# A Nanobody Against Troponin C: Chemistry at a Mixed Helical Surface

The target is troponin C from the mealybug Planococcus citri, a member of the calcium-binding protein family that helps regulate muscle contraction. Nothing here was measured at the bench: the structures, and every effect on binding, are computed predictions.

Target, troponin C: MELLSKDQIRILKRAFETLDTSKKGVISVEDLGSILDTLGQHQNDQTLKELVASVDRNGKGTLTFEELCELGVKFMGEEEEDLDKMRDELREAFRLYDREGDGYITTEVLKEILQELDPNLSYSDLEQIIEEVDADGSGTVDFDEFMEMMMG

Starting nanobody: QVQLVESGGGLVQAGDSLRLACAASGILFVLYNMGWFRQAPGKEREYIARILNFPGLTYYADSVKGRYTISRDNAKNTAYLQMNSLKPEDTANYYCAAARPSGGLGFAEGYDYWGQGTQVTVSS

The two are predicted to dock like this:
Amino acid sequence: MELLSKDQIRILKRAFETLDTSKKGVISVEDLGSILDTLGQHQNDQTLKELVASVDRNGKGTLTFEELCELGVKFMGEEEEDLDKMRDELREAFRLYDREGDGYITTEVLKEILQELDPNLSYSDLEQIIEEVDADGSGTVDFDEFMEMMMG
Amino acid sequence: QVQLVESGGGLVQAGDSLRLACAASGILFVLYNMGWFRQAPGKEREYIARILNFPGLTYYADSVKGRYTISRDNAKNTAYLQMNSLKPEDTANYYCAAARPSGGLGFAEGYDYWGQGTQVTVSS
Repeated sequence: MELLSKDQIRILKRAFETLDTSKKGVISVEDLGSILDTLGQHQNDQTLKELVASVDRNGKGTLTFEELCELGVKFMGEEEEDLDKMRDELREAFRLYDREGDGYITTEVLKEILQELDPNLSYSDLEQIIEEVDADGSGTVDFDEFMEMMMG
Repeated sequence: QVQLVESGGGLVQAGDSLRLACAASGILFVLYNMGWFRQAPGKEREYIARILNFPGLTYYADSVKGRYTISRDNAKNTAYLQMNSLKPEDTANYYCAAARPSGGLGFAEGYDYWGQGTQVTVSS
């Protein structure tokens, strides 16, 4: 099972501890609603009850921190897993062309890699990306800088 | 100056379809993840869908999965939300939002720019 990012876990942990004022290690359905509202993920009362029921192993209508994180994975973890796979694919493609391990490839090779990994990118899209990452016009791209710009 | 302008809202009947557009200016659109949110009267803002800049993957909230489709046209600097099988509970002000990948993730907190909204009303 893929986990949430460290930042996402930290945010959830802080919110959980703030709401668990009695330090019983659990929060309520109402508390879950408050957390999701703060994060811009508002859910109505019926949906909140269904979310709690989906992970509430003890049937008490409350959530442990672990159960809160399981719900968080439903909202966010899928994207992080997909992004990690794509980062790995992009990194592997880069290695095929950077035989010396210098961390650079040509802008032409980068276009080929991006087209292979995302066929929906048009030629114009690729030109705009290249213009941003190769602002000095050198014709080569630092992979780590590119990865950060495109995928975080 | 960055602007996101939503359009395509209106009054429709339950079961109808509607397509929203979000036109962006002032950003290099191809580098941004785009998302759609909605807010019904007296309720908090709700995440609906997002589409990544690269590799163009899409994600949906459970409440709309299978009924809504997010897409983007980078040549027009525009994101779209196709809404099918609309229900009265879909009535809301719909907002688009834009974020760089490093800050965006799935939560509204991570979006840098927001539109002013377009109203969708679905009559029963």

## The site

Residues are numbered sequentially along each chain. The modelled site on troponin C is mostly helical and chemically mixed. Glu78 to Asp82 form an acidic stretch, while Met86, Leu114, Leu117, Leu121 and Met149 to Met151 offer hydrophobic surface. Gln8, Leu39, Gln41 and Met76 make up another part of the site.

In the starting nanobody, CDR1 lay near the target's Asp125, Gln128, Ile129 and Glu132. In CDR2, Arg50 formed a salt bridge with target Glu79, and Phe54 spread over the methionines and leucines. In CDR3, Phe107 packed against Leu39, Gln41 and Met76. This nanobody was the first lead.

## 1. Leu31Arg and Gly106Leu

The variant carrying Leu31Arg (CDR1) and Gly106Leu (CDR3) underperformed the current lead in silico, and the lead was kept. Leu31 had rested against target Glu132 and Met149, while the backbone of Gly106 hydrogen-bonded to Gln41. Neither new side chain could be placed reliably. One inference is that arginine's charge sat poorly beside Met149, but the two mutations were not separated.

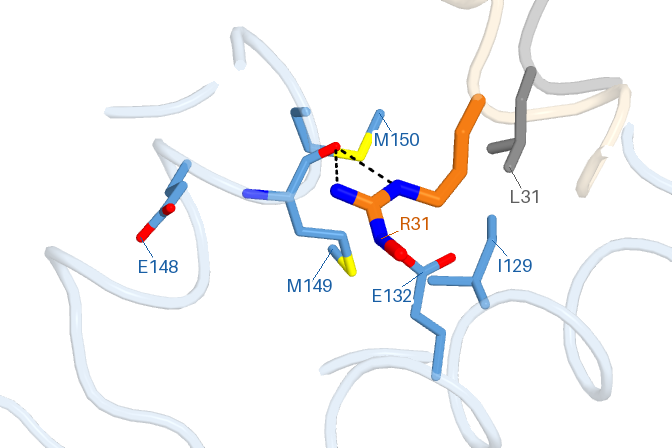
Close-up of Leu31Arg, with the old side chain in gray, the new one in orange and target residues, including Glu132 and Met149, in blue. Only one of the repeated predictions is pictured each time, with dashes for its possible hydrogen bonds; the discussion ignores those that don't recur across predictions.

## 2. Leu31Arg, Phe54Ile, Pro55Ala and Ala108Val

Together, Leu31Arg, Phe54Ile, Pro55Ala and Ala108Val underperformed the lead by a wide margin in silico, so the lead stayed. Phe54 had covered a broad patch from Met86 to Met151, Pro55 had touched Met86 and Asp118, and Ala108 had paired backbone to backbone with Leu39. The model gave no dependable positions for the replacements. Isoleucine and alanine are smaller than the residues they replaced, so lost packing in CDR2 is a plausible contributor.

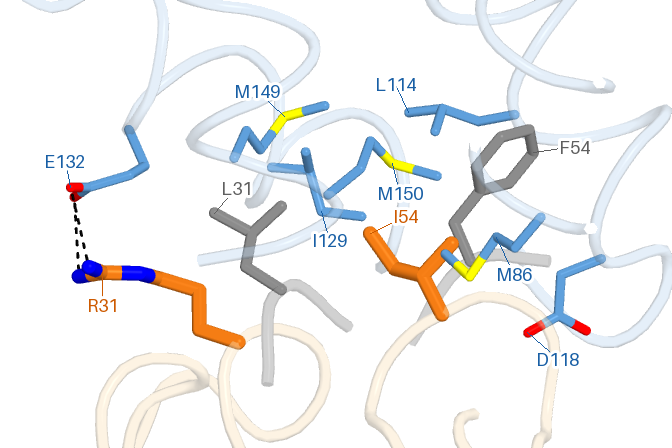
Close-up of Phe54Ile and Leu31Arg near target Met86, Leu114, Asp118 and Met149.

## 3. Pro55Leu and Gly106Leu

Pro55Leu in CDR2, joined to Gly106Leu in CDR3, fell far short of the current lead in silico and was set aside. Pro55 had packed on target Met86 and Asp118, and Gly106 had supplied its backbone hydrogen bond to Gln41. No firm placement emerged for either leucine. Leucine is hydrophobic and could in principle suit Met86, so the contacts do not explain the result.

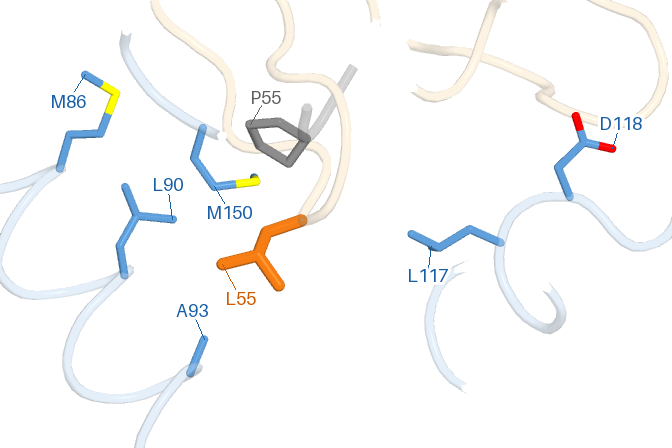
Close-up of Pro55Leu near target Met86, Leu117, Asp118 and Met150.

## 4. Leu57Met and Ser102Tyr

The next variant combined Leu57Met (CDR2) with Ser102Tyr (CDR3); it underperformed heavily in silico, leaving the lead unchanged. Leu57 had packed on target Asp82, and Ser102 had only skimmed Glu148 and Gly152. The new side chains had no trustworthy position. Tyrosine is much bulkier than serine, so crowding near the target's C-terminal end is possible, though Leu57Met may also have mattered.

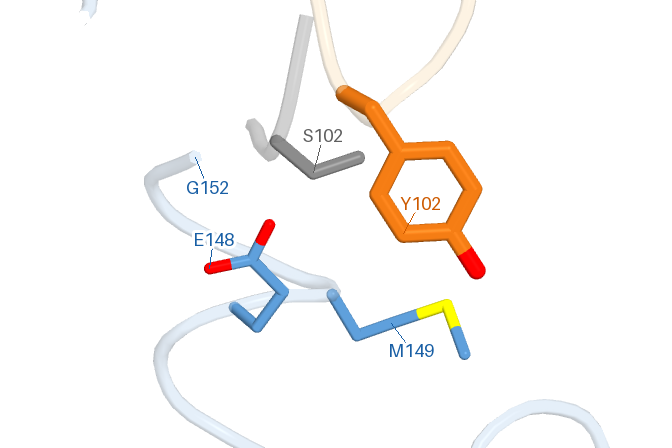
Close-up of Ser102Tyr near target Glu148, Met149 and Gly152.

## 5. Val30Phe and Tyr59Lys

Val30Phe (CDR1) and Tyr59Lys (CDR2) outperformed the current lead in silico, and the variant became the new lead. Val30 had packed on target Asp125 and Ile129; Phe30 packed on Asp118, Leu121 and Met150. Tyr59 gave up its contacts with Glu79 and Asp82, including a hydrogen bond to Asp82, and Lys59 packed on Glu78.

The whole pose shifted. Arg50 added a salt bridge with Asp82, and Phe54 gained Leu90 but lost Leu114. A larger aromatic side chain beside Leu121 and Met150 may have helped, but the pair was tested only together.

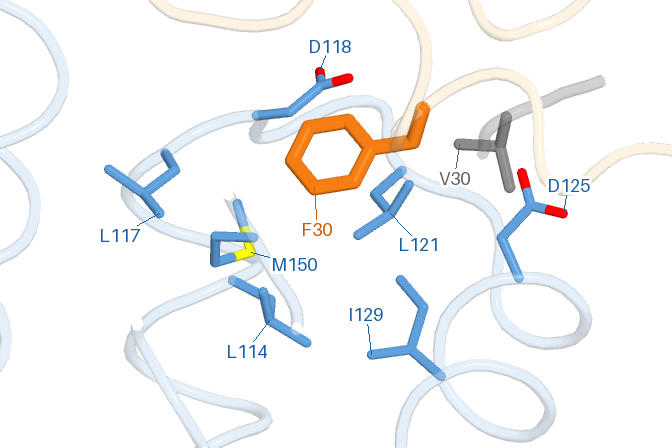
Close-up of Val30Phe near target Asp118, Leu121, Asp125, Ile129 and Met150.

## 6. Arg50Ile, Leu52Glu, Gly106Tyr and Ala108Thr

Arg50Ile, Leu52Glu, Gly106Tyr and Ala108Thr produced a variant that underperformed the lead by a large margin in silico; the lead remained in place. Arg50 had bridged target Glu79 and Asp82, and Leu52 had packed on Asp82. Gly106 had made only marginal contact, and Ala108 none that lasted. The mutated residues could not be positioned with confidence. Removing a positive charge and adding a negative one probably suited this acidic stretch badly, although four changes were made at once.

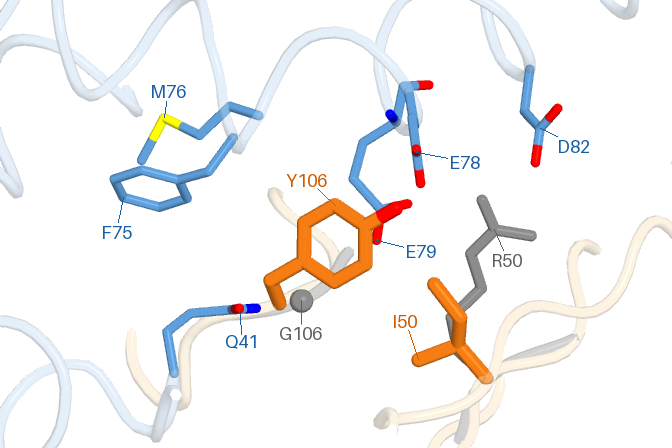
Close-up of Arg50Ile and Gly106Tyr, with the variant laid onto the earlier design's pose, near target Gln41, Met76, Glu79 and Asp82.

## 7. Arg50Lys and Gly110Val

With Arg50Lys in CDR2 and Gly110Val in CDR3, the variant was far behind the current lead in silico and was not carried forward. Arg50 had held its salt bridges to target Glu79 and Asp82, whereas Gly110 had no steady contact. Neither replacement could be located reliably. Lysine keeps the positive charge, so loss of charge cannot be the explanation, and the contacts do not reveal which mutation was responsible.

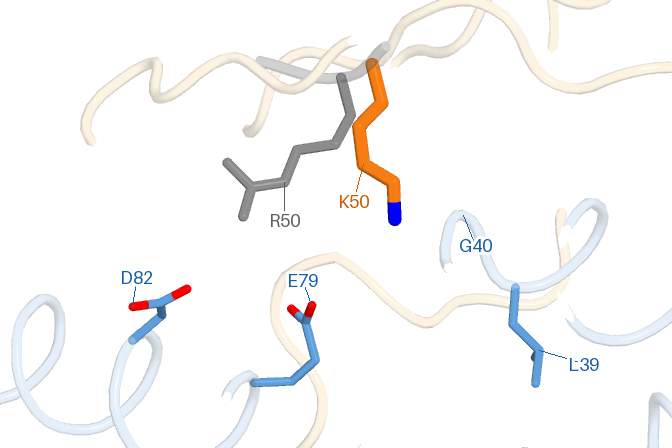
Close-up of Arg50Lys near target Leu39, Gly40, Glu79 and Asp82.

## 8. Phe30Leu and Leu31Glu

Two neighbouring CDR1 mutations, Phe30Leu and Leu31Glu, strongly underperformed the lead in silico, which therefore stood. Phe30 had packed on target Asp118, Leu121 and Met150, and Leu31 had also leaned on Met150. The model offered no secure view of the new contacts. Placing a charged glutamate where leucine had met a methionine is a likely handicap, but the smaller side chain at position 30 could have contributed too.

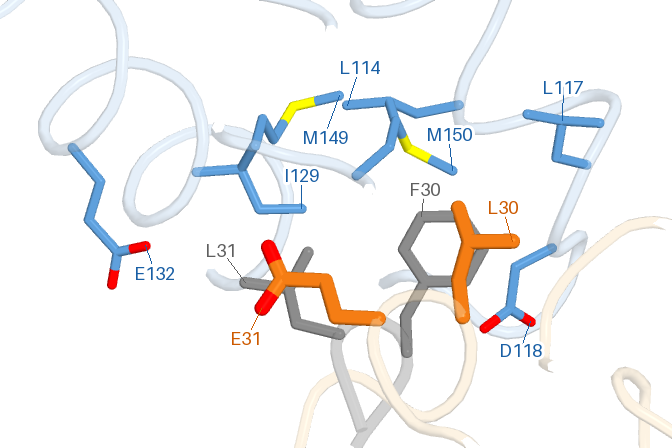
Close-up of Phe30Leu and Leu31Glu near target Asp118, Ile129, Met149 and Met150.

## 9. Arg50His and Phe107Met

Arg50His and Phe107Met underperformed the current lead in silico, and the lead was retained. His50 had no lasting target contact, so the salt bridges from Arg50 to Glu79 and Asp82 were gone. Met107 still packed on target Ile11 and Leu39 but no longer on Met76. Ser102 gained a hydrogen bond to Asp7. The lost salt bridges offer a reasonable explanation, though the change at 107 cannot be excluded.

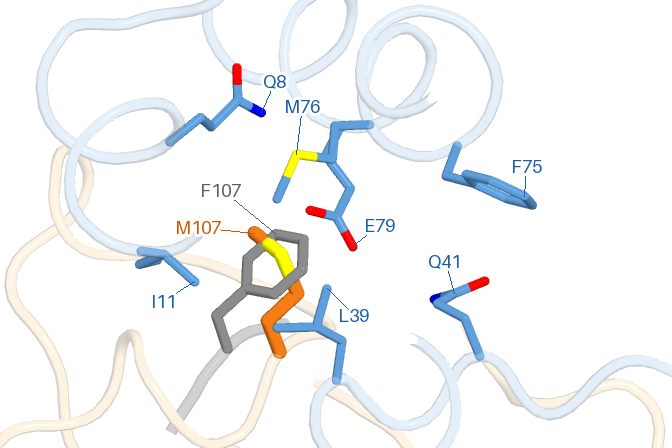
Close-up of Phe107Met near target Ile11, Leu39, Gln41 and Met76.

## 10. Leu28Ile and Phe30Asp

The CDR1 pair Leu28Ile and Phe30Asp fell well below the lead in silico and was dropped. Leu28 had packed on target Gln128 and Glu132, and Phe30 on Asp118, Leu121 and Met150. Neither new residue had a dependable placement. Aspartate gives up the aromatic surface and brings a negative charge close to Asp118, a likely liability, although Leu28Ile was present as well.

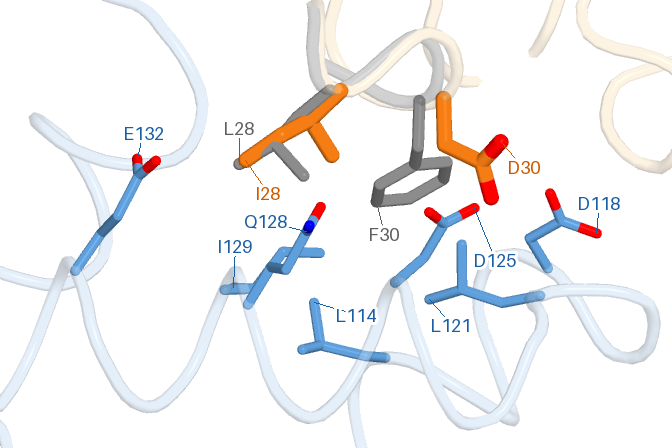
Close-up of Leu28Ile and Phe30Asp, with the variant laid onto the earlier design's pose, near target Asp118, Leu121, Gln128 and Glu132.

## 11. Leu28Ile and Ala108Val

Leu28Ile in CDR1 and Ala108Val in CDR3 outperformed the current lead in silico, and their variant took its place. Leu28 had touched target Gln128 and Glu132; Ile28 packed on Asp125, Gln128 and Ile129. Ala108 had lacked a steady contact, whereas Val108 packed on Leu39 and paired with it backbone to backbone. Phe29 and Phe30 each gained a backbone hydrogen bond to Asp125. Better hydrophobic matching at Ile129 and Leu39 may explain the gain, without showing which mutation mattered more.

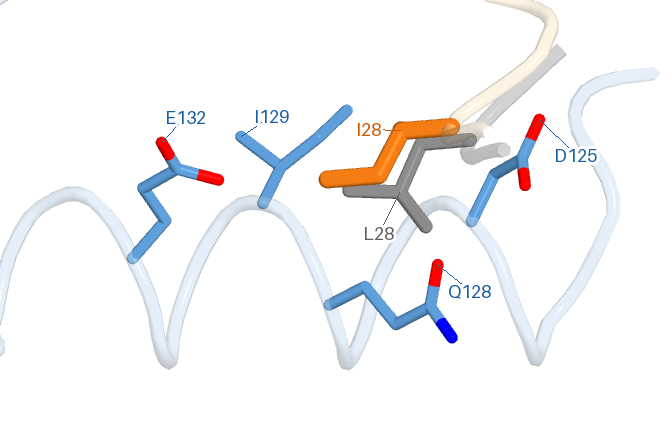
Close-up of Leu28Ile near target Asp125, Gln128, Ile129 and Glu132.

## 12. Leu31Gly, Leu52Gln, Arg100Glu and Phe107Tyr

Leu31Gly, Leu52Gln, Arg100Glu and Phe107Tyr together underperformed the lead severely in silico, and the lead held. Leu31 had packed on target Ile129, Met149 and Met150, and Leu52 on Asp82. The Arg100 side chain had hydrogen-bonded to the backbone of Met149, while Phe107 had filled a largely hydrophobic area around Ile11, Leu12, Leu39 and Met76. None of the replacements had a clear position. Three of the four mutations removed hydrophobic surface or added polarity, a plausible shared weakness.

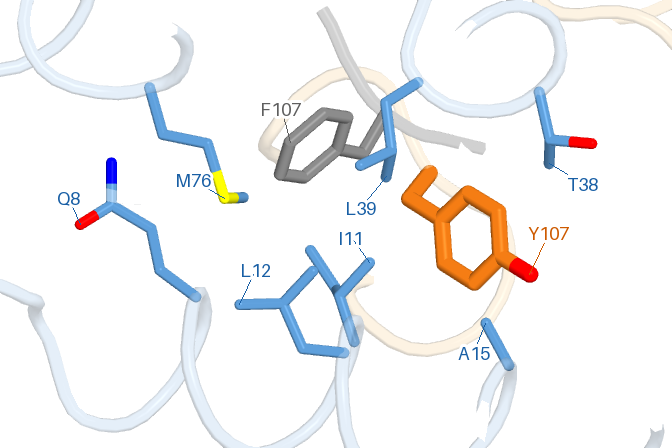
Close-up of Phe107Tyr near target Ile11, Leu12, Leu39 and Met76.

## 13. Phe29Glu, Asn53Ala, Pro101Tyr and Glu109Asp

Combining Phe29Glu, Asn53Ala, Pro101Tyr and Glu109Asp gave a variant that trailed the current lead by a wide margin in silico, so nothing was carried forward. Phe29 had made a backbone hydrogen bond to target Asp125, and Asn53 had sat at the edge of Met86 and Met150. Pro101 had packed on Met86 and Met151, and Glu109 had formed a salt bridge with Arg14. The new contacts could not be resolved. Glutamate at 29 may have been repelled by Asp125, but the other three changes are equally open to suspicion.

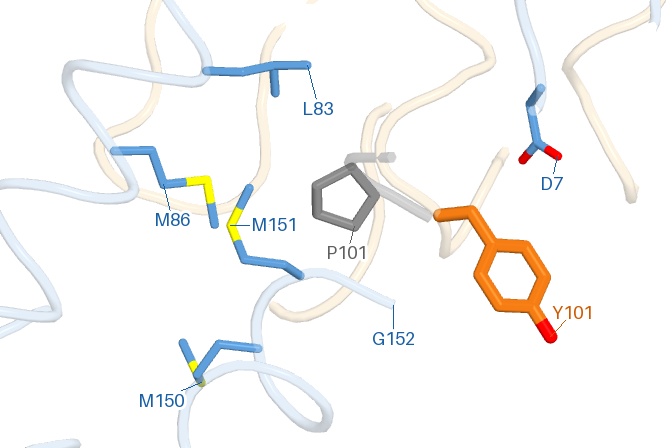
Close-up of Pro101Tyr, with the variant laid onto the earlier design's pose, near target Asp7, Met86, Met151 and Gly152.

## 14. Phe29Leu and Ser102Ala

Phe29Leu and Ser102Ala underperformed the lead by a large margin in silico, and the lead was unchanged. Leu29 lost the backbone hydrogen bond to target Asp125, as did neighbouring Phe30. Ala102 kept its backbone pairing with Met151 and packed on Asp7, but the hydrogen bonds from the serine side chain to the backbone of Met151 and Gly152 disappeared. Alanine has no hydroxyl group to replace them, which may account for part of the drop.

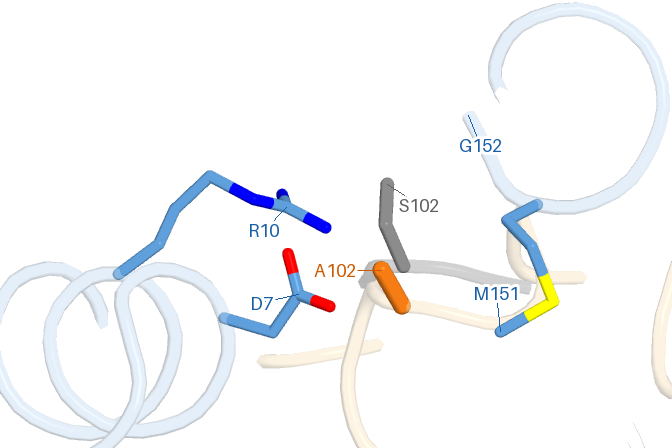
Close-up of Ser102Ala near target Asp7, Met151 and Gly152.

## 15. Phe30Leu, Gly103Ser, Gly104Ala and Val108Leu

The combination of Phe30Leu, Gly103Ser, Gly104Ala and Val108Leu underperformed the current lead in silico and was rejected. Leu30 packed on target Leu117 and Asp118 but gave up Leu121, Asp125, Ile129 and Met150. Leu108 lost both the packing and the backbone pairing with Leu39. Ser103 and Ala104 added only marginal contacts. Leucine's smaller, non-aromatic side chain may have covered less of the CDR1 site, although the loss at 108 is also a candidate.

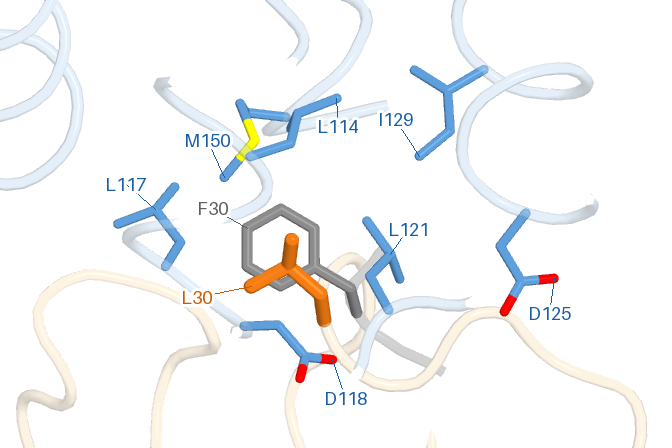
Close-up of Phe30Leu near target Leu117, Asp118, Leu121, Asp125 and Met150.

## 16. Phe54Leu, Leu57Tyr, Pro101Ser and Gly106Met

Phe54Leu, Leu57Tyr, Pro101Ser and Gly106Met outperformed the current lead in silico, and the variant was adopted as the lead. Phe54 had by then touched target Glu89 and Leu117; Leu54 packed on Met86, Leu90, Leu117 and Met150. Tyr57 kept Asp82 and Lys85, added Met86 and formed a hydrogen bond to Glu89.

Ser101 exchanged packing on Met86 and Met151 for a hydrogen bond to Asp7. Met106 preserved the backbone hydrogen bond to Gln41 and packed on Gln8, Gln41, Glu79 and Glu80. The backbone hydrogen bonds from Phe29 and Phe30 to Asp125 were lost. Tyrosine's mix of ring and hydroxyl plausibly suited the mixed surface around 57, but no single mutation can claim the gain.

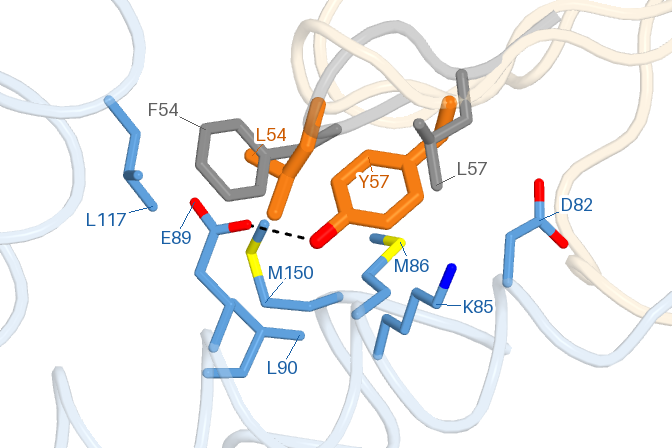
Close-up of Phe54Leu and Leu57Tyr near target Asp82, Met86, Glu89, Leu90 and Leu117.

## 17. Asn53Phe, Leu54Ile, Ser101Phe and Ser102Leu

Asn53Phe, Leu54Ile, Ser101Phe and Ser102Leu underperformed the lead by a wide margin in silico, and the lead was kept. Phe53 packed on target Met86, Met150 and Met151, and Leu102 on Leu83, Met86 and Met151. Ile54, however, retained only Met86. Hydrogen bonds from Asn53 to the backbone of Met150, from Ser101 to Asp7 and from Ser102 to Met151 were all lost. The added hydrophobic contact probably did not repay those lost polar interactions.

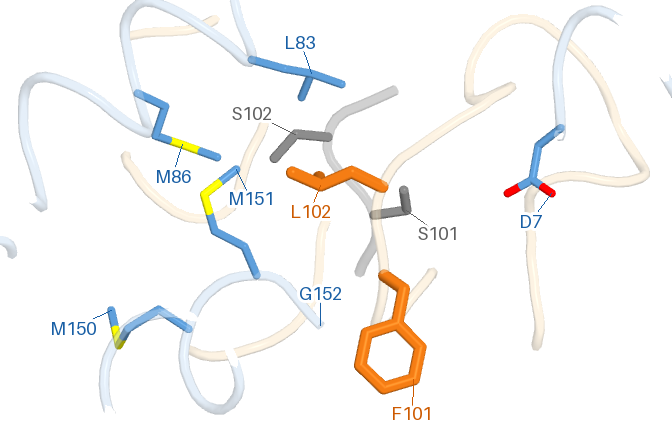
Close-up of Ser102Leu and Ser101Phe near target Asp7, Met86, Met151 and Gly152.

## The best design

The overall best was the variant from section 16, which far outperformed the starting nanobody in silico.

Final nanobody: QVQLVESGGGLVQAGDSLRLACAASGIIFFLYNMGWFRQAPGKEREYIARILNLPGYTKYADSVKGRYTISRDNAKNTAYLQMNSLKPEDTANYYCAAARSSGGLMFVEGYDYWGQGTQVTVSS

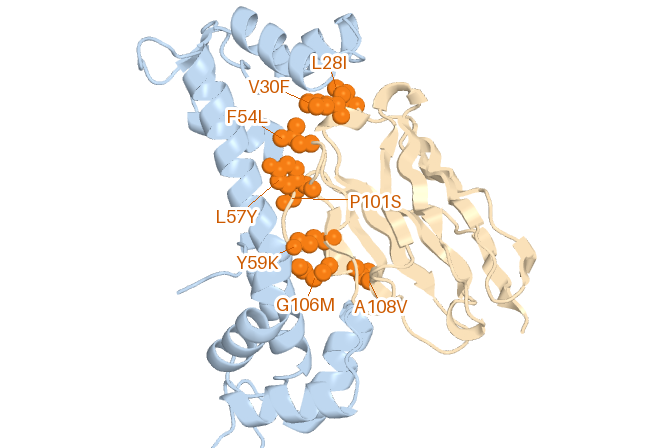
The whole final complex, with the target in pale blue, the binder in pale orange and the side chains that differ from the start shown as orange spheres.

## What this target wants from a binder

The predictions favor a binder that matches each part of this mixed surface with its own chemistry. Most mutations were tested in combination, so these lessons are tendencies rather than isolated effects.

In CDR1, they favor hydrophobic side chains: isoleucine at 28, phenylalanine at 30 and leucine at 31. Variants with leucine or aspartate at 30, or with arginine, glutamate or glycine at 31, all fell behind.

In CDR2, Arg50 faces the acidic stretch. Isoleucine, lysine and histidine there all appeared in losing variants, so positive charge alone may not be enough. Leucine at 54 suits Met86, Leu90, Leu117 and Met150, and tyrosine at 57 combines packing with a hydrogen bond to Glu89. Lys59 also fits the acidic surroundings.

In CDR3, small polar serines at 101 and 102 reach Asp7 and Met151, and bulky replacements at either position accompanied losses. Met106 and Val108 were carried forward, with Val108 lying against Leu39. Phe107 serves the hydrophobic area around Ile11, Leu39 and Met76; methionine and tyrosine there did not lead to gains.

The predictions advise against adding negative charge near Asp82, Asp118 or Asp125, placing charge at position 31, or trading the hydrogen bonds of Asn53, Ser101 and Ser102 for hydrophobic bulk.